# Side-chain edits in a minibinder against UPF0102 protein CBO2440/CLC_2288

The starting design is a helical, 93-residue minibinder directed at the UPF0102 protein CBO2440/CLC_2288. All structures here are modeled, so every effect on binding is a prediction rather than a measurement.

Target sequence: MHYCNKDIGSFGETIAVDYIKNCGYIILERNFRCKLGEIDIIAKDKNFIVFIEVKTRYSYIYGSPSEAITFRKQNKIYKTAQLYIIKKAIHNKFYFRFDVIEVILNTLNSNYSVKLIKNAFQI

Starting design: SLTSAEVIRRIRANFMVALKEHGSPVAAEVLRRLEAASSLEEEARIQYEAVENDDKIAKAFREMPVDDNSSDPEIRREIRENQADIIRRFGLN

Here is the predicted structure of the unmutated complex.
């Protein structure tokens, strides 16, 4: 259901932001949108500008696997990042990286887990 | 890894090729403005606005060949290892 996915995603995104701040990332922008697509979180990690996709889902009682980010979704993120780079990142002192943050929520209580996967995909 | 300046130059070069192949009057105007631009900042503004203001130009940008942002073998290996870890951890053999 559309609204249920939005609610879970927003909560997961807040958890993800808090997590990476504690990892030393500096949040540059959230929910960057342009004609080409969207990027959930854009942050700085040392000399990297990091484009971050947040995947949020409920836990499985028996630990079912998570779905991978589709090739089409990865390409959309990549092209959106290229436009962000054009718009914002003109300085010679940065490199670029794509990370994924996995947030797994327990539907029976307030517990959750977070996994940061650096350099999670390339096209 | 490529620096930001190197990435921007590659994006511009690929975009200019895409605009030439597109061949429309709008694409030709964008090309003329890019060729006349005197700074990276001006080039960036021209490219961003062109993509945001025209659906056909946005489509051309979206359909450009995807360049590997890194030809560094170590980064490619790390990405493969991280993807394999995701598969292993979640049983997506």
């Amino acid at each position: 259901m559309h609204y249920c996915n939005k609610d879970i995603g927003s909560f997961g995104e807040t958890i993800a932001v808090d997590y990476i701040k504690n990892c030393g990332y500096i949040i540059l922008e959230r929910n960057f949108r342009c004609k080409l697509g969207e990027i959930d979180i854009i942050a700085k990690d040392k000399n990297f500008i990091v484009f971050i996709e947040v995947k949020t889902r409920y836990s499985y009682i028996y630990g079912s696997p998570s779905e991978a980010i589709t090739f089409r979704k990865q390409n959309k993120i990549y092209k959106t990042a290229q436009l962000y780079i054009i718009k914002k990142a003109i300085h010679n002192k940065f490199y670029f990286r794509f990370d994924v943050i996995e947030v797994i929520l327990n539907t029976l209580n307030s517990n959750y887990s977070v996994k940061l996967i650096k350099n999670a995909f390339q096209i | 890894s490529l620096t930001s300046a190197e990435v921007i130059r590659r994006i511009r070069a690929n975009f200019m090729v895409a605009l030439k192949e597109h061949g429309s009057p709008v694409a030709a105007e964008v090309l003329r403005r890019l060729e006349a631009a005197s700074s990276l900042e001006e080039e960036a503004r021209i490219q961003y606005e062109a993509v945001e203001n025209d659906d056909k130009i946005a489509k051309a940008f979206r359909e450009m060949p995807v360049d590997d942002n890194s030809s560094d073998p170590e980064i490619r290996r790390e990405i493969r290892e991280n993807q394999a870890d995701i598969i292993r951890r979640f049983g997506l053999n």

Binder helices 1, 3 and 4 lie around the target helix bearing Gln82, Leu83 and Ile86, and also reach the target's Lys35–Leu36 loop. The binder's N-terminus meets the target strand at Tyr95 and Phe96, while helix 5 lies near the target's C-terminal segment.

Each round edits the best design so far, called the reference, which is initially the starting design. Edited residues always belong to the binder, and the partners they touch belong to the target.

## Round 1

Asp68Glu and Asn69Thr alter loop residues hydrogen-bonded to target Gln122 and Tyr78, respectively. Asn82Tyr replaces a helix 5 residue touching Ile117 and the Lys118 backbone, and Gly91Leu changes a position without a stable partner.

The variant is predicted to bind far worse. It has no reliable modeled placement, so lost hydrogen bonds or added bulk are only possible explanations.

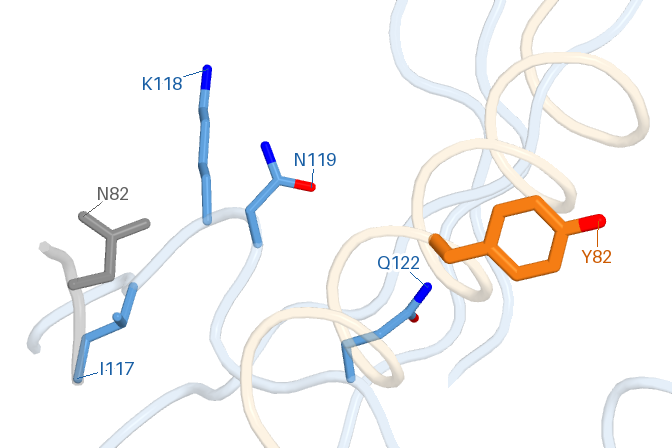
Asn82Tyr near target Ile117, Lys118 and Asn119, with the old side chain gray, the new one orange and target residues blue. Each close-up shows one of several predicted models, with close polar atoms joined by dashes; the description keeps to bonds found in a majority of the models.

## Round 2

Ser1Gln lengthens the N-terminal residue beside target Tyr95. Phe61His changes a helix 4 ring that rests against Leu36, Gln82 and Ile86.

Together they are expected to reduce affinity sharply. Gln1 adds a contact with target Phe48, while His61 keeps Leu36 but trades Gln82 and Ile86 for Lys79. A smaller, more polar ring may suit this largely nonpolar patch poorly.

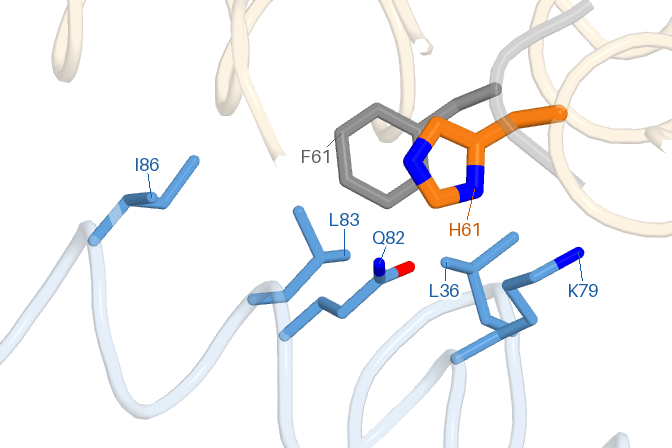
Phe61His among target Leu36, Lys79, Gln82 and Ile86.

## Round 3

In helix 3, Leu40His changes a residue grazing target Ile90, Val51Tyr one against Leu36 and Leu83, and Glu52Ala one that touches Cys34 and hydrogen-bonds to the Lys35 backbone. Glu78Trp replaces helix 5's hydrogen-bond partner for Asn119.

The set is predicted to diminish binding greatly, and the complex cannot be modeled with confidence. Neither alanine nor tryptophan reproduces glutamate's hydrogen bonding, which may contribute.

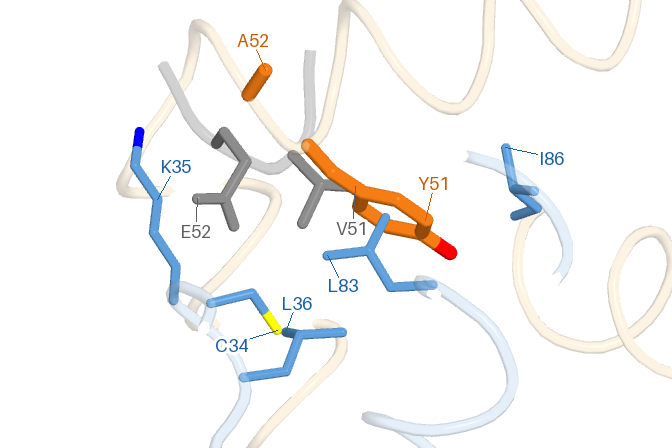
Val51Tyr and Glu52Ala beside target Cys34, Lys35, Leu36 and Leu83.

## Round 4

Ser4Thr branches a helix 1 residue that hydrogen-bonds to the target backbone at His91, Asn92 and Phe94 and touches Phe96. Gln83Trp enlarges a helix 5 residue that skims Ala120 and Phe121.

This design is predicted to bind much worse. Thr4 still bonds to Asn92 and Phe94 but loses His91 and Phe96, and Trp83 finds no lasting partner. The binder shifts, separating its Phe61 from target Ile86. Threonine's extra methyl may fit this backbone site poorly.

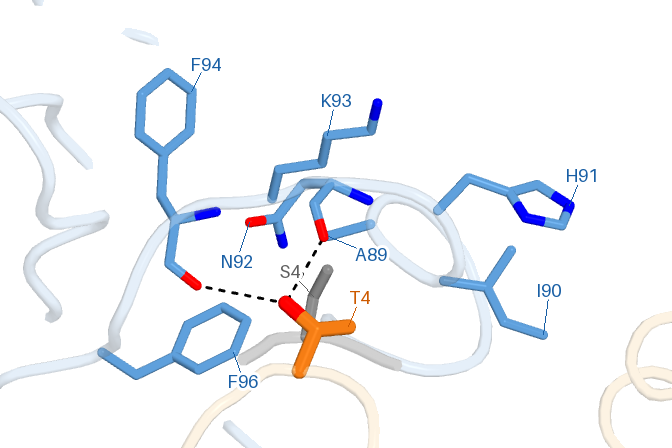
Ser4Thr beside target His91, Asn92, Phe94 and Phe96.

## Round 5

Phe61Asp substitutes a short acid for the ring against target Leu36, Gln82 and Ile86. Arg89Leu removes a helix 5 charge that pairs with Glu102 but also lies near the positive Lys115.

A large reduction in affinity is expected. No dependable binding mode emerges, plausibly because a charge enters a nonpolar patch while a salt bridge disappears.

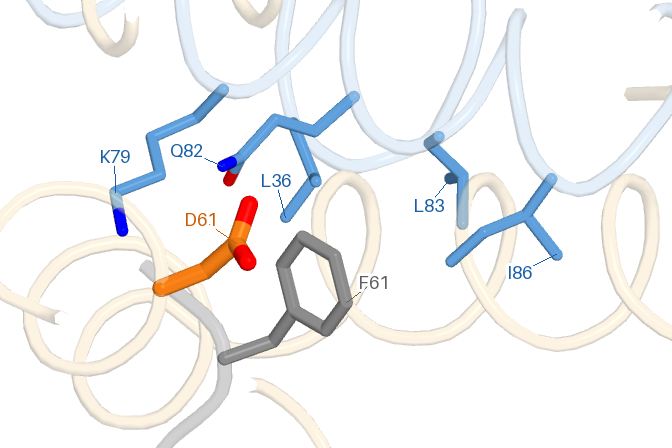
Phe61Asp near target Leu36, Gln82 and Ile86.

## Round 6

Ser1Gln, beside target Tyr95, returns with Ala5Leu, at a position grazing Asn92. Ala44Gln and Gln47Met change helix 3 residues that both touch target Ile86.

The combination is expected to enhance affinity, and all four edits enter the reference. Gln44 hydrogen-bonds to the target's Ile86 backbone and reaches Ala89, while Met47 offers Ile86 a more hydrophobic neighbor. Gln1 stays on Tyr95, and Leu5 has no steady partner. Better coverage of target Ile86 may explain the gain, although no edit is isolated. Tolerance of Gln1 here points to His61 as the liability in round 2.

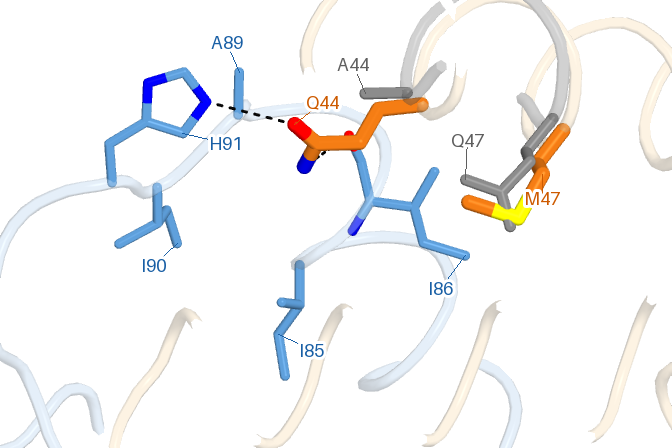
Ala44Gln and Gln47Met around target Ile86 and Ala89.

## Round 7

Leu40Glu puts an acid where leucine brushes target His91. Val51Ala, Glu52Ser and Ala58Gly shorten residues that together cover Cys34, Lys35, Leu36 and Leu83.

These edits are predicted to diminish binding severely. The binder's position becomes uncertain, perhaps because too little side chain remains to hold the target's Lys35 loop.

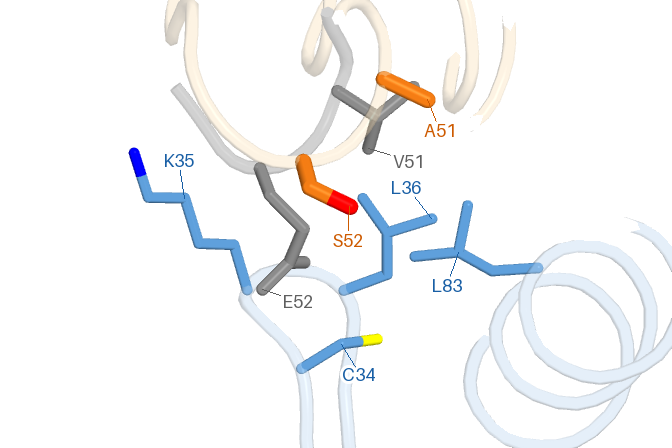
Glu52Ser and Val51Ala near target Cys34, Lys35, Leu36 and Leu83.

## Round 8

Gln44Ser shortens the residue bonded to the target's Ile86 backbone. Val51Met and Glu52Gln alter the pair facing Leu83 and the Lys35 loop, and Pro65Tyr replaces a loop residue lightly touching Lys79.

The result is predicted to bind far worse, with no trustworthy arrangement of the two chains. Losing the charge at 52 or proline's rigidity could matter, but the effects cannot be separated.

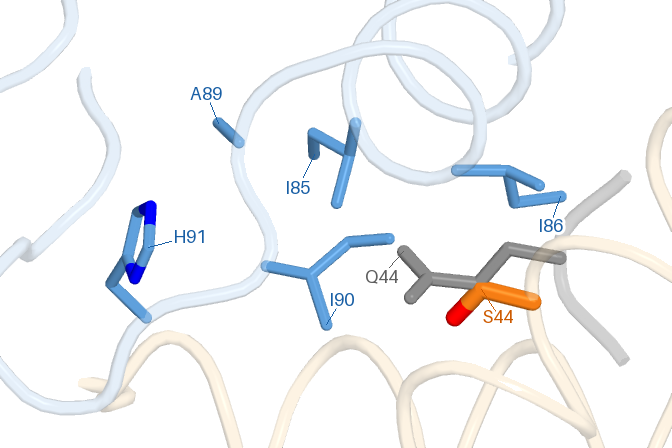
Gln44Ser beside target Ile86 and Ala89.

## Round 9

Gln1Ile and Thr3Gln change N-terminal residues lying against target Tyr95 and Lys93, respectively.

The pair is expected to reduce affinity substantially. The model gives no convincing placement, and the modest original contacts do not explain so large an effect.

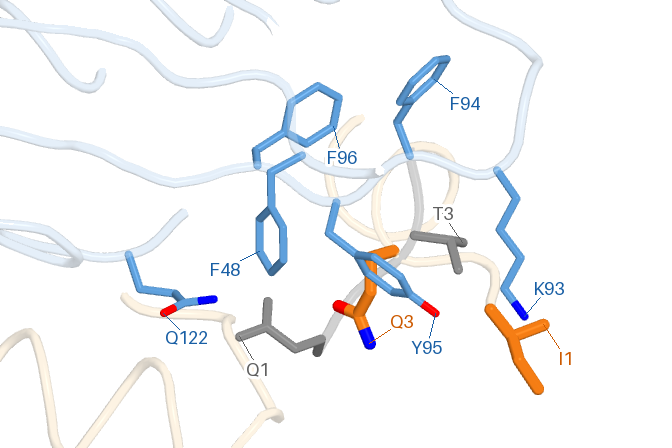
Gln1Ile and Thr3Gln near target Lys93 and Tyr95.

## Round 10

Arg62Gln neutralizes a helix 4 residue in marginal contact with target Leu36, Asn75 and Lys79. Asn69Leu makes a loop residue at the fringe of Gln122 and Ile123 hydrophobic.

Predicted binding is essentially unchanged, so neither edit is kept. Gln62 remains marginal, while Leu69 settles against target Tyr78, Phe96, Phe98 and Gln122. Helix 5 loses contact with Val100 and Ile117, which may offset that aromatic packing.

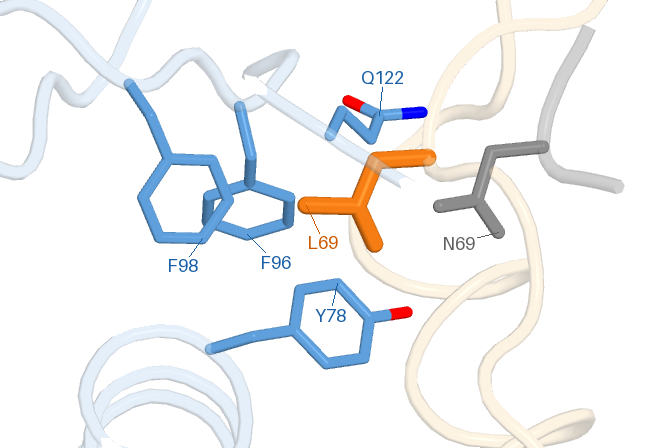
Asn69Leu among target Tyr78, Phe96, Phe98 and Gln122.

## Round 11

Val7Ala trims a helix 1 residue on target Phe96, Glu52Asp shortens the acid at the Lys35 backbone, and Phe61Leu removes the ring beside Leu36. Gln83Met changes a residue skimming Gln74, Ala120 and Phe121.

Despite the conservative chemistry, the variant is predicted to bind much worse. Its docking is unresolved, and several shortened side chains may together leave the interface underfilled.

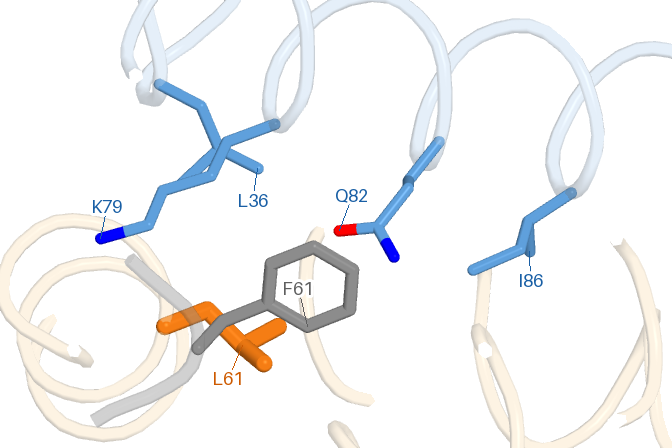
Phe61Leu near target Leu36, Gln82 and Ile86.

## Round 12

Gln1Ile, at target Tyr95, is paired with Glu52Ser, at Cys34 and Lys35.

A steep fall in affinity is expected, and no well-defined complex forms in the model. Serine may be too short to reach the Lys35 backbone, but both edits have appeared in other unfavorable sets, so either could be responsible.

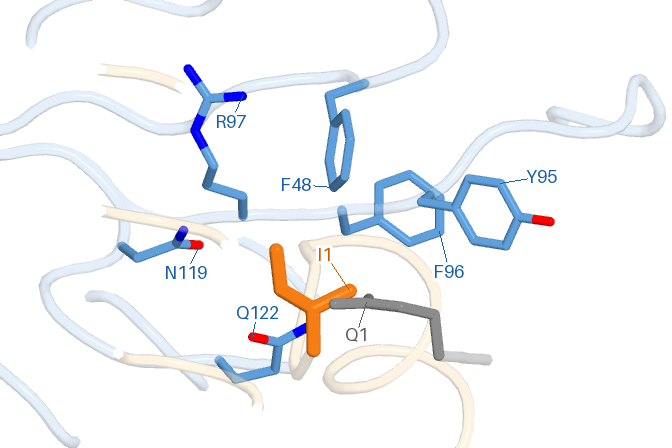
Gln1Ile near target Phe48 and Tyr95.

## Round 13

Tyr48Asp replaces the helix 3 ring lying against target Leu83 and Lys87. Ile79Tyr enlarges a helix 5 residue touching Phe121 and Gln122.

The two are predicted to diminish binding markedly, leaving the binder's location in doubt. Aspartate might complement Lys87 but could not cover Leu83 as tyrosine does, and Tyr79 may crowd its site.

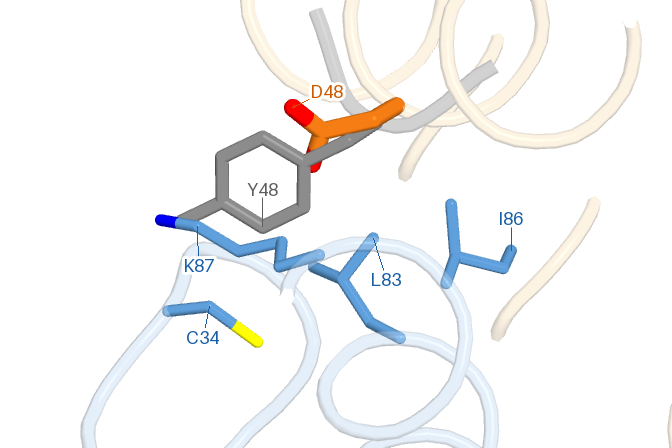
Tyr48Asp beside target Leu83 and Lys87.

## Round 14

Val51Ile adds bulk against target Leu36 and Leu83, and Glu52Lys reverses the charge beside Lys35. Arg62Gln alters a marginal contact near Lys79, and Leu92Met changes a loop residue on Glu67 and Thr70.

This variant is predicted to bind far worse and has no credible docked position. Repulsion between binder Lys52 and target Lys35 is a plausible cause, whereas Gln62 was tolerated in round 10.

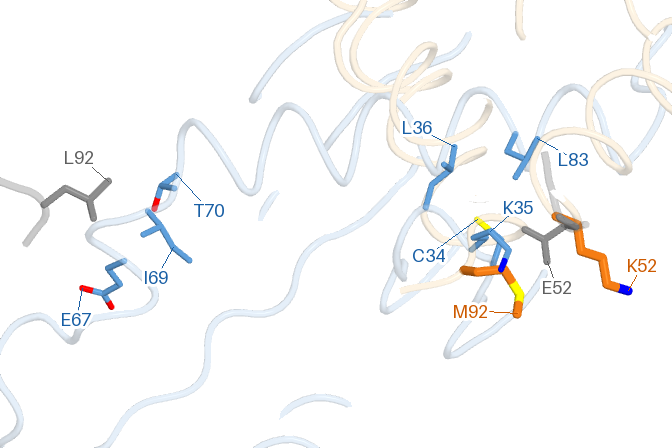
Leu92Met and Glu52Lys with target Cys34, Lys35, Glu67 and Thr70.

## Round 15

Ile11Val and Met47Leu alter residues on target Ile86. In helix 5, Ile75Ala trims a residue grazing Gln122, and Ile86Val shortens one touching Val100, Ile117 and Ala120.

The edits are expected to reduce affinity greatly. Val11 and Leu47 keep their partners, but Ala75 and Val86 have no consistent contacts, and binder Gln44 loses its hydrogen bond. Thinner hydrophobic packing in several places may be the cause.

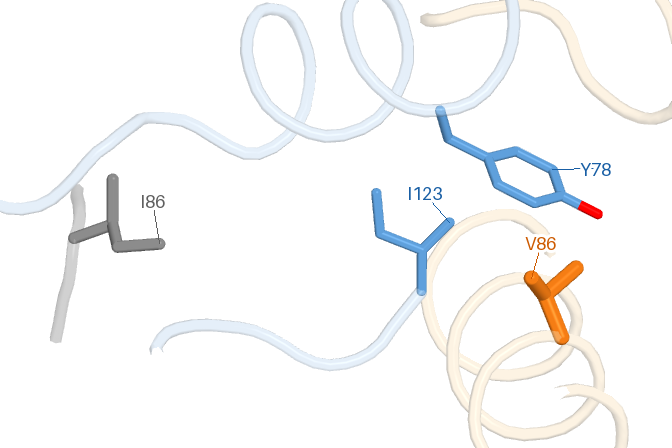
Binder Ile86Val with target Tyr78 and Ile123.

## Round 16

Gln44Ser shortens the residue that bonds to the target's Ile86 backbone and touches Ala89. Asn69Gly removes a side chain just reaching Gln122 and Ile123.

The variant is predicted to bind about as well as the reference and is not adopted. Ser44 still touches target Ile86 without the hydrogen bond, and Gly69 has no regular partner. That bond therefore seems dispensable, suggesting that other edits drove the loss in round 8.

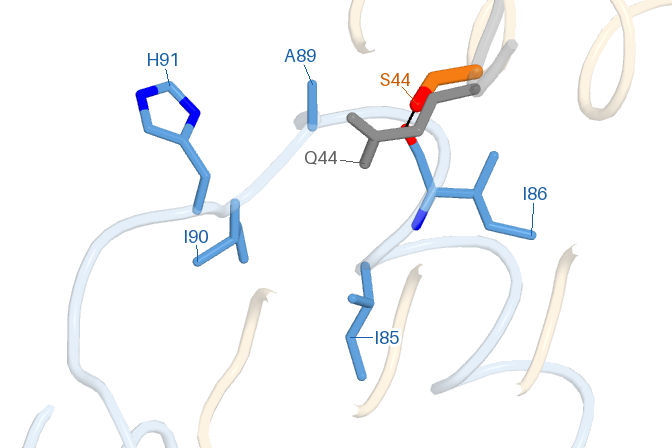
Gln44Ser with target Ile85, Ile86 and Ala89.

## Round 17

Arg12Leu changes a helix 1 residue with no stable target contact. Arg62Glu reverses a charge at the edge of target Leu36, Asn75 and Lys79.

The pair is predicted to boost binding, and both edits join the reference. Leu12 meets target Ile86, Glu62 rests against Leu36, and binder Val7 and Ile11 now reach Ile85. Added hydrophobic coverage and less positive charge near a lysine-rich surface may both help, although Glu62 forms no salt bridge.

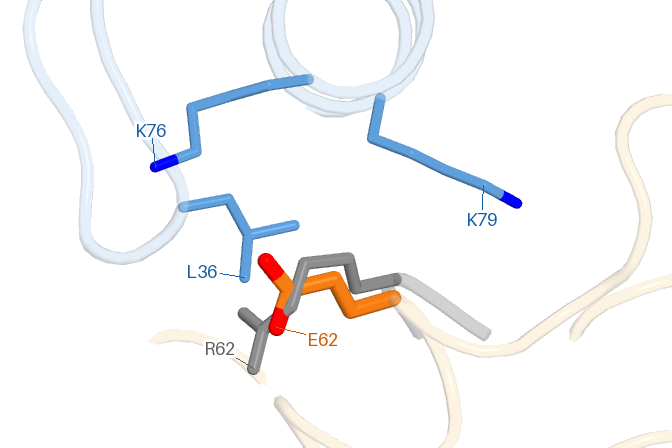
Arg62Glu near target Leu36, Lys76 and Lys79.

## Round 18

Phe61Glu replaces the ring now touching target Leu36, Lys79, Gln82 and Leu83. In helix 5, Glu78Arg and Asn82Gln change residues grazing Asn119, and Ile86Glu puts a charge against Ala120.

Affinity is expected to drop sharply, so the reference stands. The complex is too uncertain to assign new contacts, but burying acids where hydrophobic residues sat is probably costly.

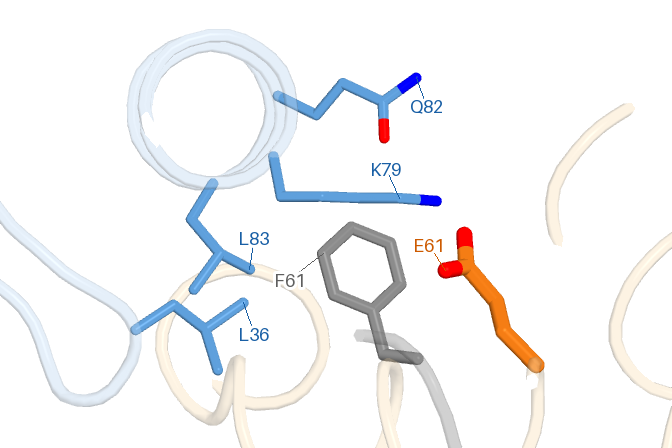
Phe61Glu among target Leu36, Lys79, Gln82 and Leu83.

## Final design and what the predictions favor

The best design comes from round 17 and carries Ser1Gln, Ala5Leu, Arg12Leu, Ala44Gln, Gln47Met and Arg62Glu. It is predicted to bind better than the start, with a confidently modeled interface.

Final design: QLTSLEVIRRILANFMVALKEHGSPVAAEVLRRLEAASSLEEEQRIMYEAVENDDKIAKAFEEMPVDDNSSDPEIRREIRENQADIIRRFGLN

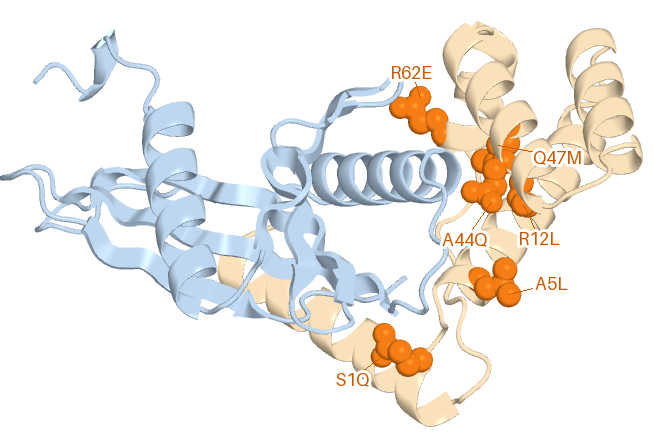
The final complex, with the target pale blue, the binder pale orange and side chains that differ from the start as orange spheres.

The predictions favor hydrophobic coverage of the target helix at Leu83, Ile85 and Ile86, supplied by binder Val7, Ile8, Ile11, Leu12, Met47, Tyr48 and Val51. They also favor phenylalanine at binder position 61, between that helix and target Leu36.

At the margins, the preferred designs keep a small Ser4 bonding to the target backbone at Asn92 and Phe94, and acidic Glu52 and Asp55 beside Lys35. Binder positions 44, 62 and 69 appear more tolerant, and glutamate at 62 accompanies a predicted gain.

Since edits always came in groups, these preferences are inferences. Every set that replaces binder Val51, Glu52 or Phe61 is predicted to bind far worse, so the models argue against disturbing them, against charges in the nonpolar contacts, and against trimming several packing residues at once.